Designing a Helical Minibinder Against Treponema PtsN

The target is PtsN, a PTS IIA-like nitrogen-regulatory protein from Treponema. Its site spans helices, strands and loops, and mixes hydrophobic side chains with charged ones.

Target sequence: MILGQVFDPKSVNISLESTDKDEVFEELVESLVAVQPGLNRAEALAAVQEREAKLSTGIGRGVAVPHGICSGVSGVKGAIGISRGGIEYDSLDKAPVRIIFMLLSGRDECEYHLQVIKRLAQILEDPSFVDIILSKTTPQDVYDTLVRFEDAVTAAV

Starting binder, 82 residues: SEEEEKLYLELFLTWSQIEMAIERHKEGRNVKEIKEVVESIFEERLKRNFKHLSEEIQKELEKLYEKFKKLAYKEIEELEEQ

Co-folded model of the target and the binder:
């Protein structure tokens, strides 16, 4: 179980107020700062923005995975944001984004960071995942759904 | 299309792998080794994952990989200057 340790219900925002990509990054960084006492807000935001500028992390099906490497993080920590109306994200498929998985990792955690990204990608191969996540009305249900989908892909080996 | 969705996911995974390889270099500062790893990642991904896609999409992927390669080498060169 990787994603259940990376994400936490306290860092799930089921009703993003943001309307564009930069606002989303600020809103989700605040979610992580609230539960990660060593995290530098400005460093985290800059890391995510710098990575995003190289290639959009909006990867289709209304999903984006903004991420960055910064100090003050032990392991990999994530936040989830949901905007049911969609956010203008400049995604690769040119469609709005509705679910954002933000990941931050420490500098010595590169292989773990990549494992997290690969696991999330496995879950996203299931076309039902996005619709099921969007149907949930509490942070705990979103978290539990993520964990349930991870269990399914690891059991299927 | 479903084919295009697979392309976007693969580009994301490839770039993520390159990002982590470059970040590991910042710790070890072995630029030559990192360039070889980056080139190997591009070769392996291009050859393995897209043989079943249309020629048009394969050409688009090759253009995007060349752009990614230039960006990756630029970051590596900036590390050499430090």
């Amino acid at each position: 179980m990787i994603l259940g340790q990376v994400f936490d219900p306290k860092s799930v925002n089921i009703s993003l107020e943001s309307t564009d990509k930069d606002e989303v990054f600020e809103e989700l960084v605040e979610s992580l700062v609230a539960v990660q006492p060593g995290l530098n807000r400005a460093e985290a935001l800059a890391a995510v923005q710098e990575r995003e500028a190289k290639l959009s992390t909006g990867i289709g099906r209304g999903v984006a995975v903004p991420h960055g490497i910064c100090s003050g993080v032990s392991g990999v920590k994530g936040a989830i944001g949901i905007s049911r109306g969609g956010i203008e994200y400049d995604s690769l498929d040119k469609a709005p984004v509705r679910i954002i998985f933000m990941l931050l990792s420490g500098r010595d955690e590169c292989e773990y960071h990549l494992q997290v990204i690969k696991r999330l990608a496995q879950i996203l191969e299931d076309p039902s995942f996005v619709d099921i996540i969007l149907s949930k009305t509490t942070p705990q249900d979103v978290y539990d759904t993520l964990v349930r989908f991870e269990d399914a892909v690891t059991a299927a080996v | 299309s479903e084919e295009e969705e697979k392309l976007y996911l693969e580009l994301f995974l490839t770039w993520s792998q390159i990002e982590m390889a470059i970040e590991r270099h910042k710790e070890g500062r072995n630029v030559k080794e990192i360039k070889e790893v980056v080139e190997s990642i591009f070769e392996e991904r291009l050859k393995r994952n897209f043989k079943h896609l249309s020629e048009e999409i394969q050409k688009e992927l090759e253009k995007l990989y060349e752009k990614f390669k230039k960006l990756a080498y630029k970051e590596i060169e900036e590390l050499e200057e430090q």

All structures here are predictions, and every effect on binding is computed from them rather than measured.

The binder's first helix lies across the site, placing Tyr8, Phe12, Leu13 and Met20 against largely nonpolar target groups, while its third helix reaches the target's Lys54 and Leu55. Each step edits the best design so far, the current lead, and is compared with it.

The first step is E19N, and predicted binding is reduced. The binder's Glu19, on the first helix, forms a salt bridge with target Arg51 and a hydrogen bond to His67. The shorter, neutral asparagine trades these for a hydrogen bond to Lys54, suggesting that this basic patch prefers a carboxylate. The starting design remains the lead.

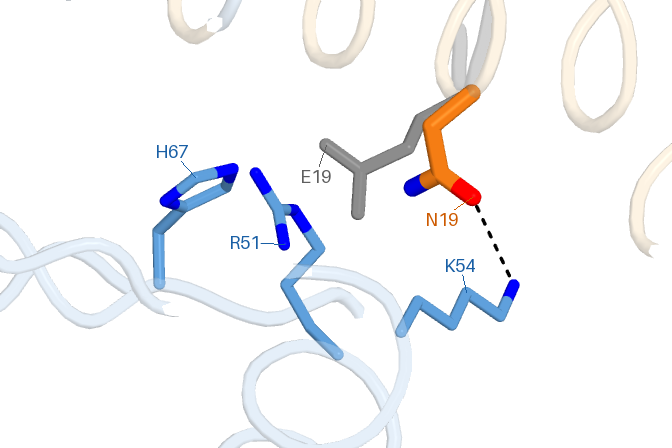
E19N near Arg51, Lys54 and His67, with the old side chain in gray, the new one in orange and target residues in blue. Here and below, any dashes link polar atoms that lie close in one sampled model; only those that persist from model to model count as bonds in the text.

Step 2 combines F42L and L71I, and the pair is computed to be favorable. Position 42, on the second helix, makes no lasting target contact, and position 71, on the third, loses only a glancing touch with target Lys54. Binder Arg24 shifts from target Cys110 to Glu111, but the contacts do not explain the gain. Both edits are carried forward.

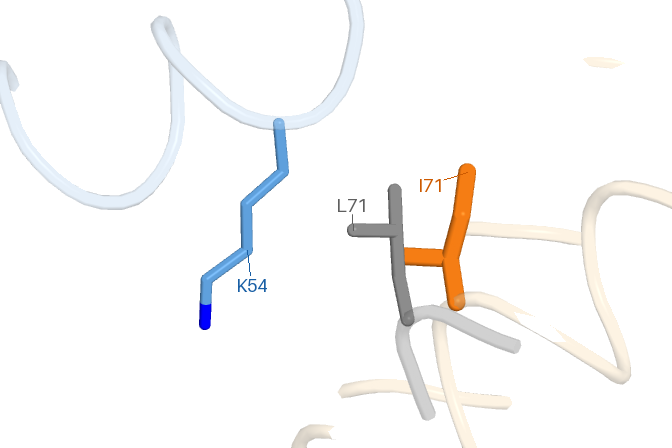
L71I beside target Lys54.

With L11M and W15L in step 3, predicted binding is essentially unchanged. Met11 packs against target Leu55 and Leu92, where leucine only brushed Leu55. The smaller Leu15 keeps Leu55 and exchanges Lys54 for Arg51. The effects may offset each other or both be small, and neither edit is kept.

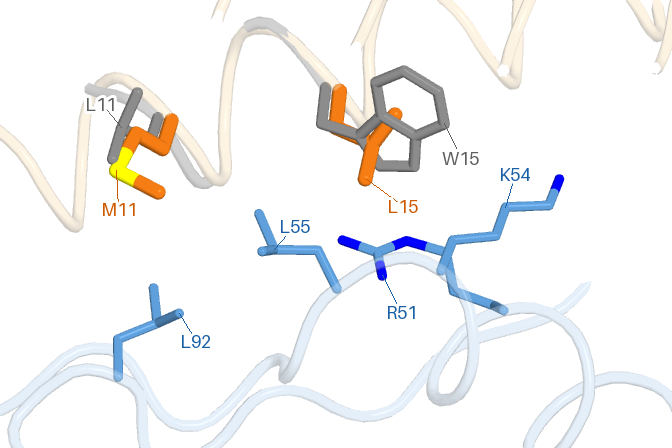
W15L and L11M with target Arg51, Lys54, Leu55 and Leu92.

Step 4 makes L11V, W15F, F68Q and K70R, and predicted binding is improved. Val11 meets target Leu92, while Phe15 adds Arg51 to the Lys54 and Leu55 contacts that tryptophan made. A phenyl ring plausibly suits the hydrocarbon stems of these basic residues. On the third helix, Gln68 still rests on Leu55 and Arg70 has no persistent target contact. Binder Glu19 moves its packing from Arg51 to Lys54. No single edit can be credited, and all four enter the current lead.

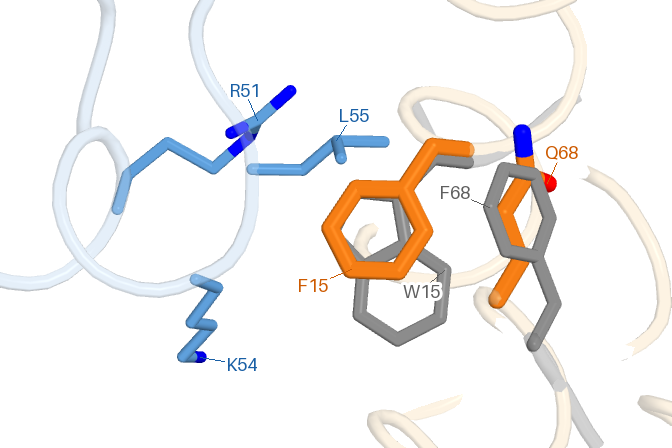
W15F and F68Q with target Arg51, Lys54 and Leu55.

E5G and K67R follow in step 5, leaving predicted binding about the same. Glycine gives up Glu5's packing and salt bridge with target Arg61, while Arg67 settles more closely on target Leu55. The salt bridge appears dispensable, unless the closer contact compensates for it. The lead stays as it is.

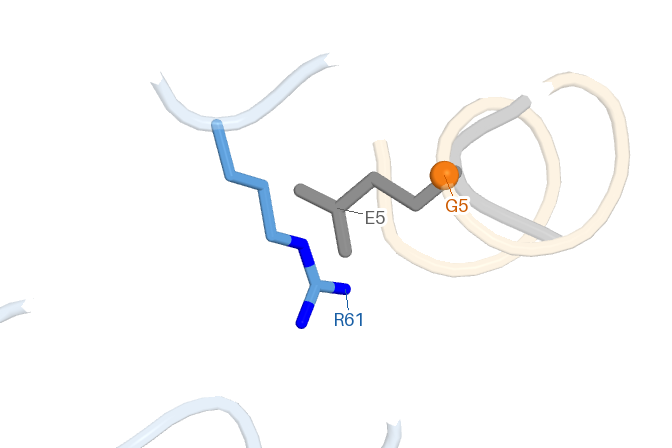
E5G beside target Arg61.

Step 6, S16E, is computed to be neutral. The binder's small Ser16 sits against target Ile117. Glutamate instead forms a salt bridge with Arg51 and hydrogen bonds to His67 and His113, but binder Gln17 loses its packing on Leu114 and Glu19 its packing on Lys54. These losses, and the cost of stripping water from a charge, may cancel the new bonds. Serine is retained.

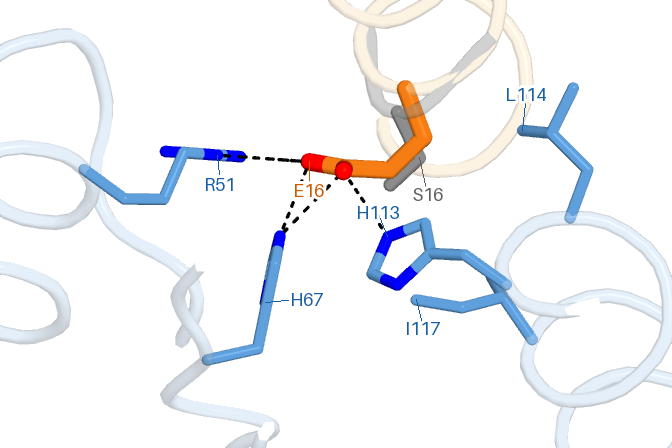
S16E among target Arg51, His67, His113, Leu114 and Ile117.

In step 7, Y8V, F12L, Q17L and E75D are made together, and predicted binding is greatly reduced. The variant cannot be placed reliably on the target. In the current lead, Tyr8 covers target Ile59, Leu92 and Asp93, and Phe12 nestles among Thr57, Ile59, Val65, His67 and Ile117. Shrinking both rings probably leaves this surface underfilled, although altering Gln17 at Leu114 and Glu75 at Lys54 may contribute. The edits are discarded.

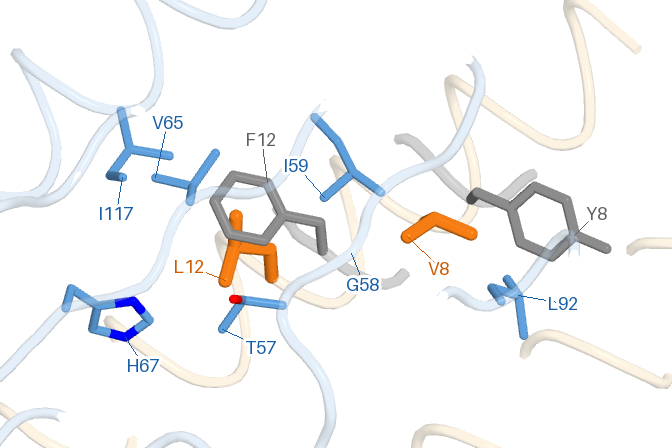
F12L and Y8V with target Thr57, Ile59, Val65, His67, Leu92 and Ile117.

Predicted binding is effectively unchanged by R24K in step 8. Binder Arg24 only grazes target Cys110 and Glu111, whereas lysine forms a salt bridge with Glu111. Such a pair at the edge of the site may be worth little in competition with water. Arginine stays.

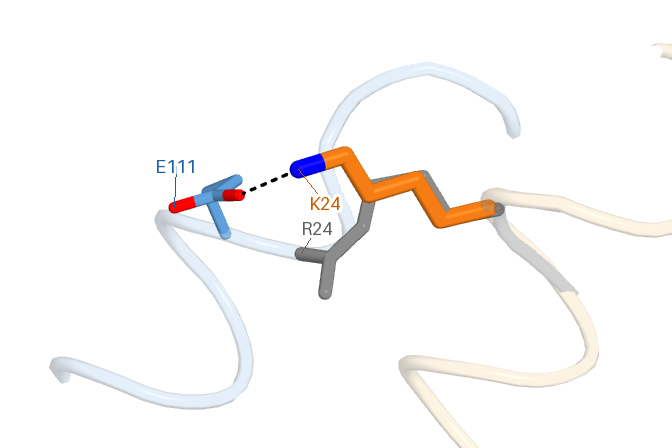
R24K beside target Glu111.

Step 9 introduces Y8F, F12L, E19P and M20S, a set computed to be strongly unfavorable. No dependable binding mode emerges. Position 8 stays aromatic this time, but Phe12 again loses its ring. Proline removes Glu19's salt bridge with target Lys54 and is likely to distort the helix, while serine offers little to replace Met20 against Ile69, Cys110 and His113. These effects cannot be separated, and the lead stands.

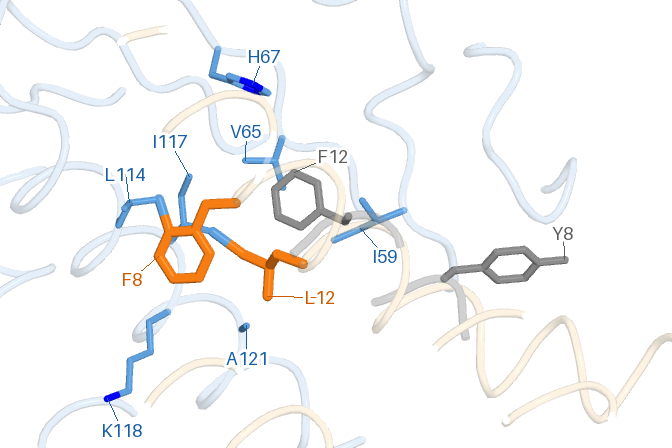
F12L and Y8F with target Ile59, Val65, His67, Leu114, Ile117, Lys118 and Ala121.

Step 10 pairs L13M with M20D, and predicted binding is reduced. Met13 preserves leucine's contacts with target Ile117, Lys118 and Ala121. Asp20 lies against Cys110 and Leu114 but abandons Ile69 and His113. A short, charged side chain in largely nonpolar surroundings is the likelier cause, though it is not tested alone. Both edits are dropped.

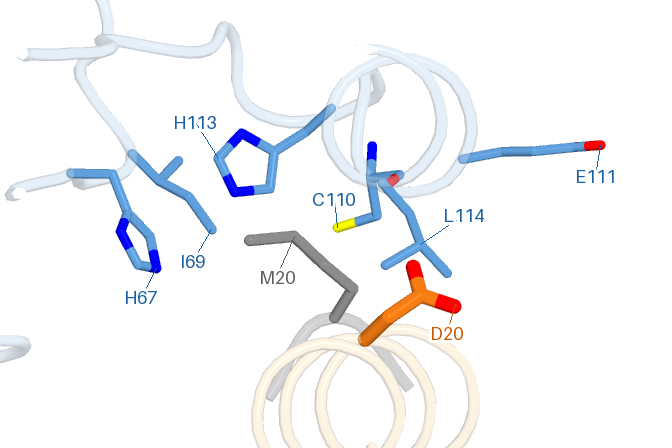
M20D among target His67, Ile69, Cys110, Glu111, His113 and Leu114.

For E19K with R24L in step 11, predicted binding is sharply reduced. Leu24 packs on target Cys110 and Glu111. Lys19 lies against Arg51, and target Lys54 loses its salt bridges to both Glu19 and Glu75 of the binder. Putting a positive charge into a basic patch is a plausible cause, consistent with E19N. The lead is unaltered.

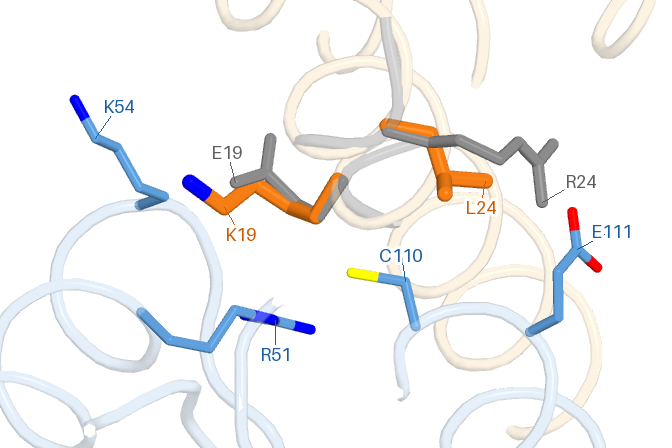
E19K and R24L with target Arg51, Lys54, Cys110 and Glu111.

The edits of step 12, L9F and E23S, are computed to be highly unfavorable. Phe9 reaches target Ile59 and Leu124 in place of Ala121, and Ser23 scarcely reaches Ile69 and Cys110, against which glutamate packed. Binder residues 16, 17 and 19 also lose packing contacts, so the bulkier ring or the shortened side chain may unseat the helix. Neither is kept.

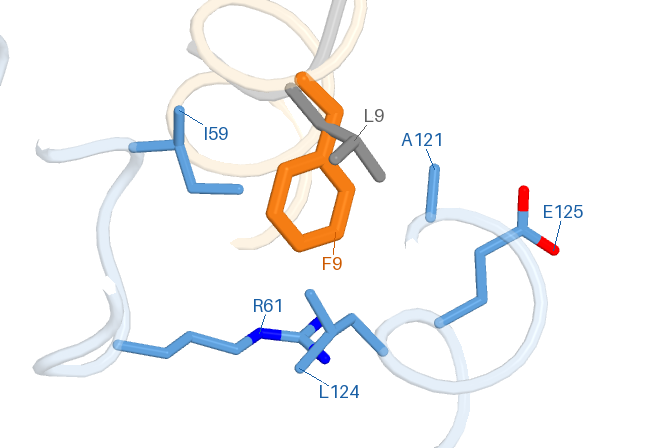
L9F with target Ile59, Arg61, Ala121, Leu124 and Glu125.

Step 13 brings F15Y, Q17I, E19L and E44R, and predicted binding is much reduced. Tyr15 keeps phenylalanine's partners, Ile17 adds target Lys118 to Leu114, and position 44 stays clear of the interface. Leu19 packs on Arg51 but cannot form the salt bridge with Lys54. Suspicion again falls on the missing carboxylate, although the other edits cannot be excluded. The set is rejected.

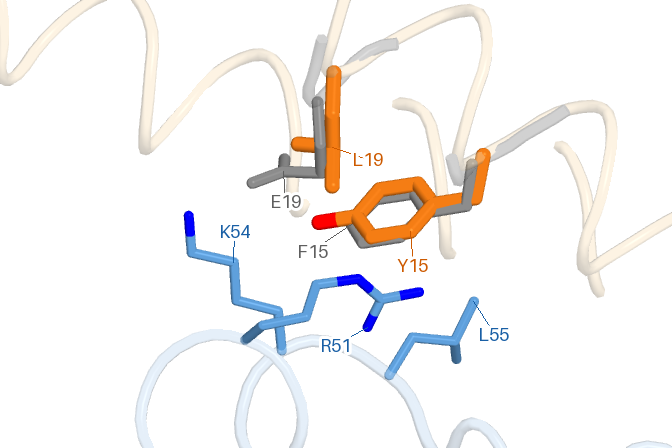
F15Y and E19L with target Arg51, Lys54 and Leu55.

F12H, F15H, E19Q and Q68K make up step 14, which is computed to be very unfavorable. The complex is too uncertain for new contacts to be assigned. Histidines are smaller and more polar than the phenylalanines they replace, glutamine removes the charge facing target Lys54, and Lys68 adds a positive charge where glutamine met Leu55. Any of these could contribute, and the lead holds.

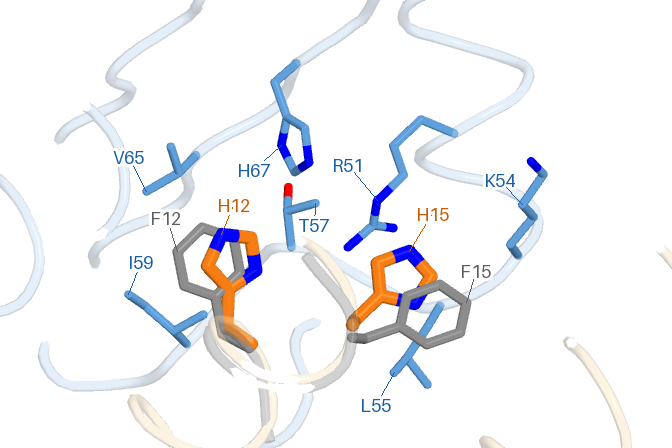
F12H and F15H, laid onto the lead's pose, with target Arg51, Lys54, Leu55, Thr57, Ile59, Val65 and His67.

Step 15 is E5F, and predicted binding is improved. Phenylalanine forfeits the salt bridge with target Arg61 but still packs against that residue, and also covers Ile59, Gly60 and Leu124. Binder Tyr8 gains a hydrogen bond to the backbone of target Leu92. Since losing the glutamate in step 5 brought no gain, the benefit probably comes from the ring's added packing. This variant becomes the current lead.

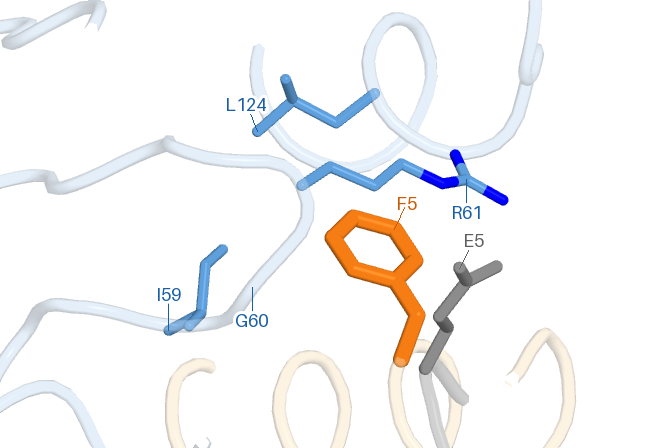
E5F with target Ile59, Gly60, Arg61 and Leu124.

Step 16 repeats R24K on this lead, and predicted binding is about unchanged. Here arginine makes the salt bridge with target Glu111, and lysine only skims Glu111 and Cys110. Together with step 8, this suggests that the bridge contributes little. Arg24 remains.

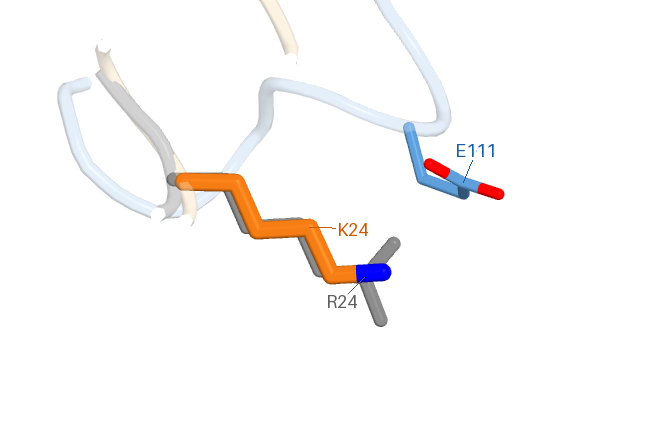
R24K near target Glu111.

E75T, in step 17, is computed to make little difference. On the third helix, threonine replaces a salt bridge to target Lys54 with a hydrogen bond, while binder Glu19 gains a salt bridge with Arg51. A neutral polar group seems adequate here, and the lead keeps Glu75.

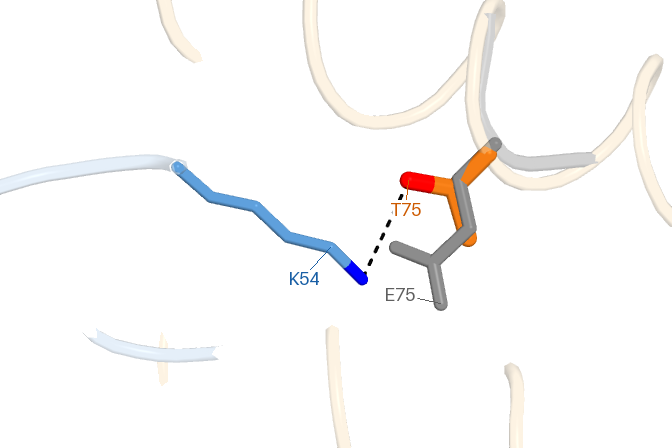
E75T beside target Lys54.

Step 18 combines E2K, F5Y, V11L and E23F, and predicted binding is reduced. Lys2 loses Glu2's salt bridge with target Arg61. Tyr5 hydrogen bonds to the backbone of Leu124 but leaves Ile59, Leu11 makes no sustained contact, and Phe23 adds Arg107 to Ile69 and Cys110. Binder Leu9 and Met20 gain contacts, while Ser16 loses Ile117. The charge reversal and lost packing may outweigh the additions, and none is kept.

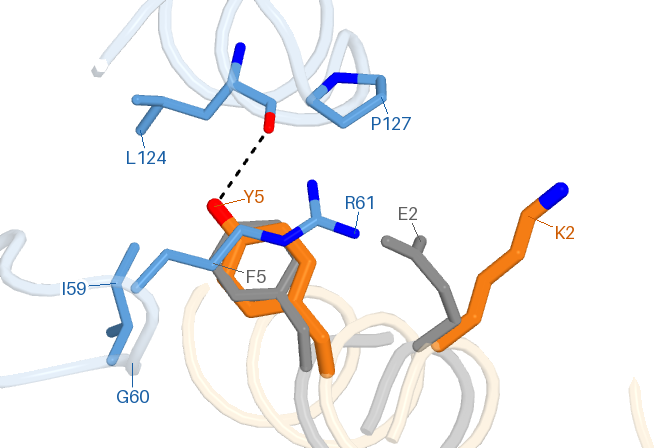
F5Y and E2K with target Ile59, Gly60, Arg61, Leu124 and Pro127.

The best design is the lead from step 15, carrying E5F, L11V, W15F, F42L, F68Q, K70R and L71I. Its interface is modelled with confidence, and its predicted binding is greatly improved over the start.

Final sequence: SEEEFKLYLEVFLTFSQIEMAIERHKEGRNVKEIKEVVESILEERLKRNFKHLSEEIQKELEKLYEKQKRIAYKEIEELEEQ

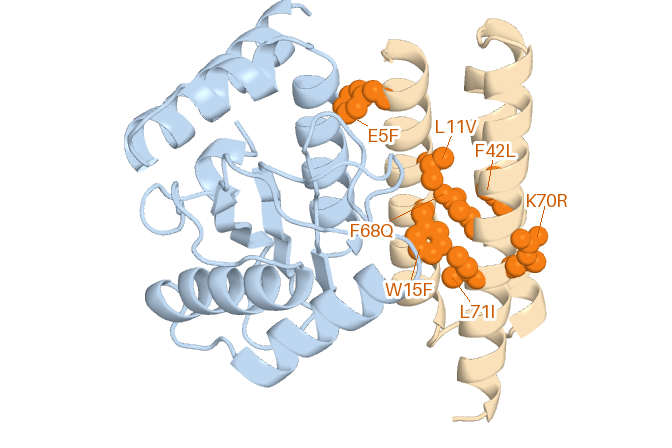
The final complex, with the target in pale blue, the binder in pale orange and side chains that differ from the start as orange spheres.

The predictions favor a binder whose first helix lays aromatic rings along the site: Phe5 against target Ile59 and Leu124, Tyr8 against Ile59 and Leu92, Phe12 among Val65, His67 and Ile117, and Phe15 across Arg51, Lys54 and Leu55. Leu9, Leu13 and Met20 supply aliphatic packing, and Glu19 supplies a negative charge for the basic patch. The clearest evidence is for positions 5 and 19, each edited alone. The salt bridges at positions 24 and 75 appear optional.

The predictions argue against removing or reversing the charge at position 19. With less certainty, because the edits came in groups, they also disfavor leucine or histidine at 12, short polar residues at 20 or 23, and a bulky ring at 9.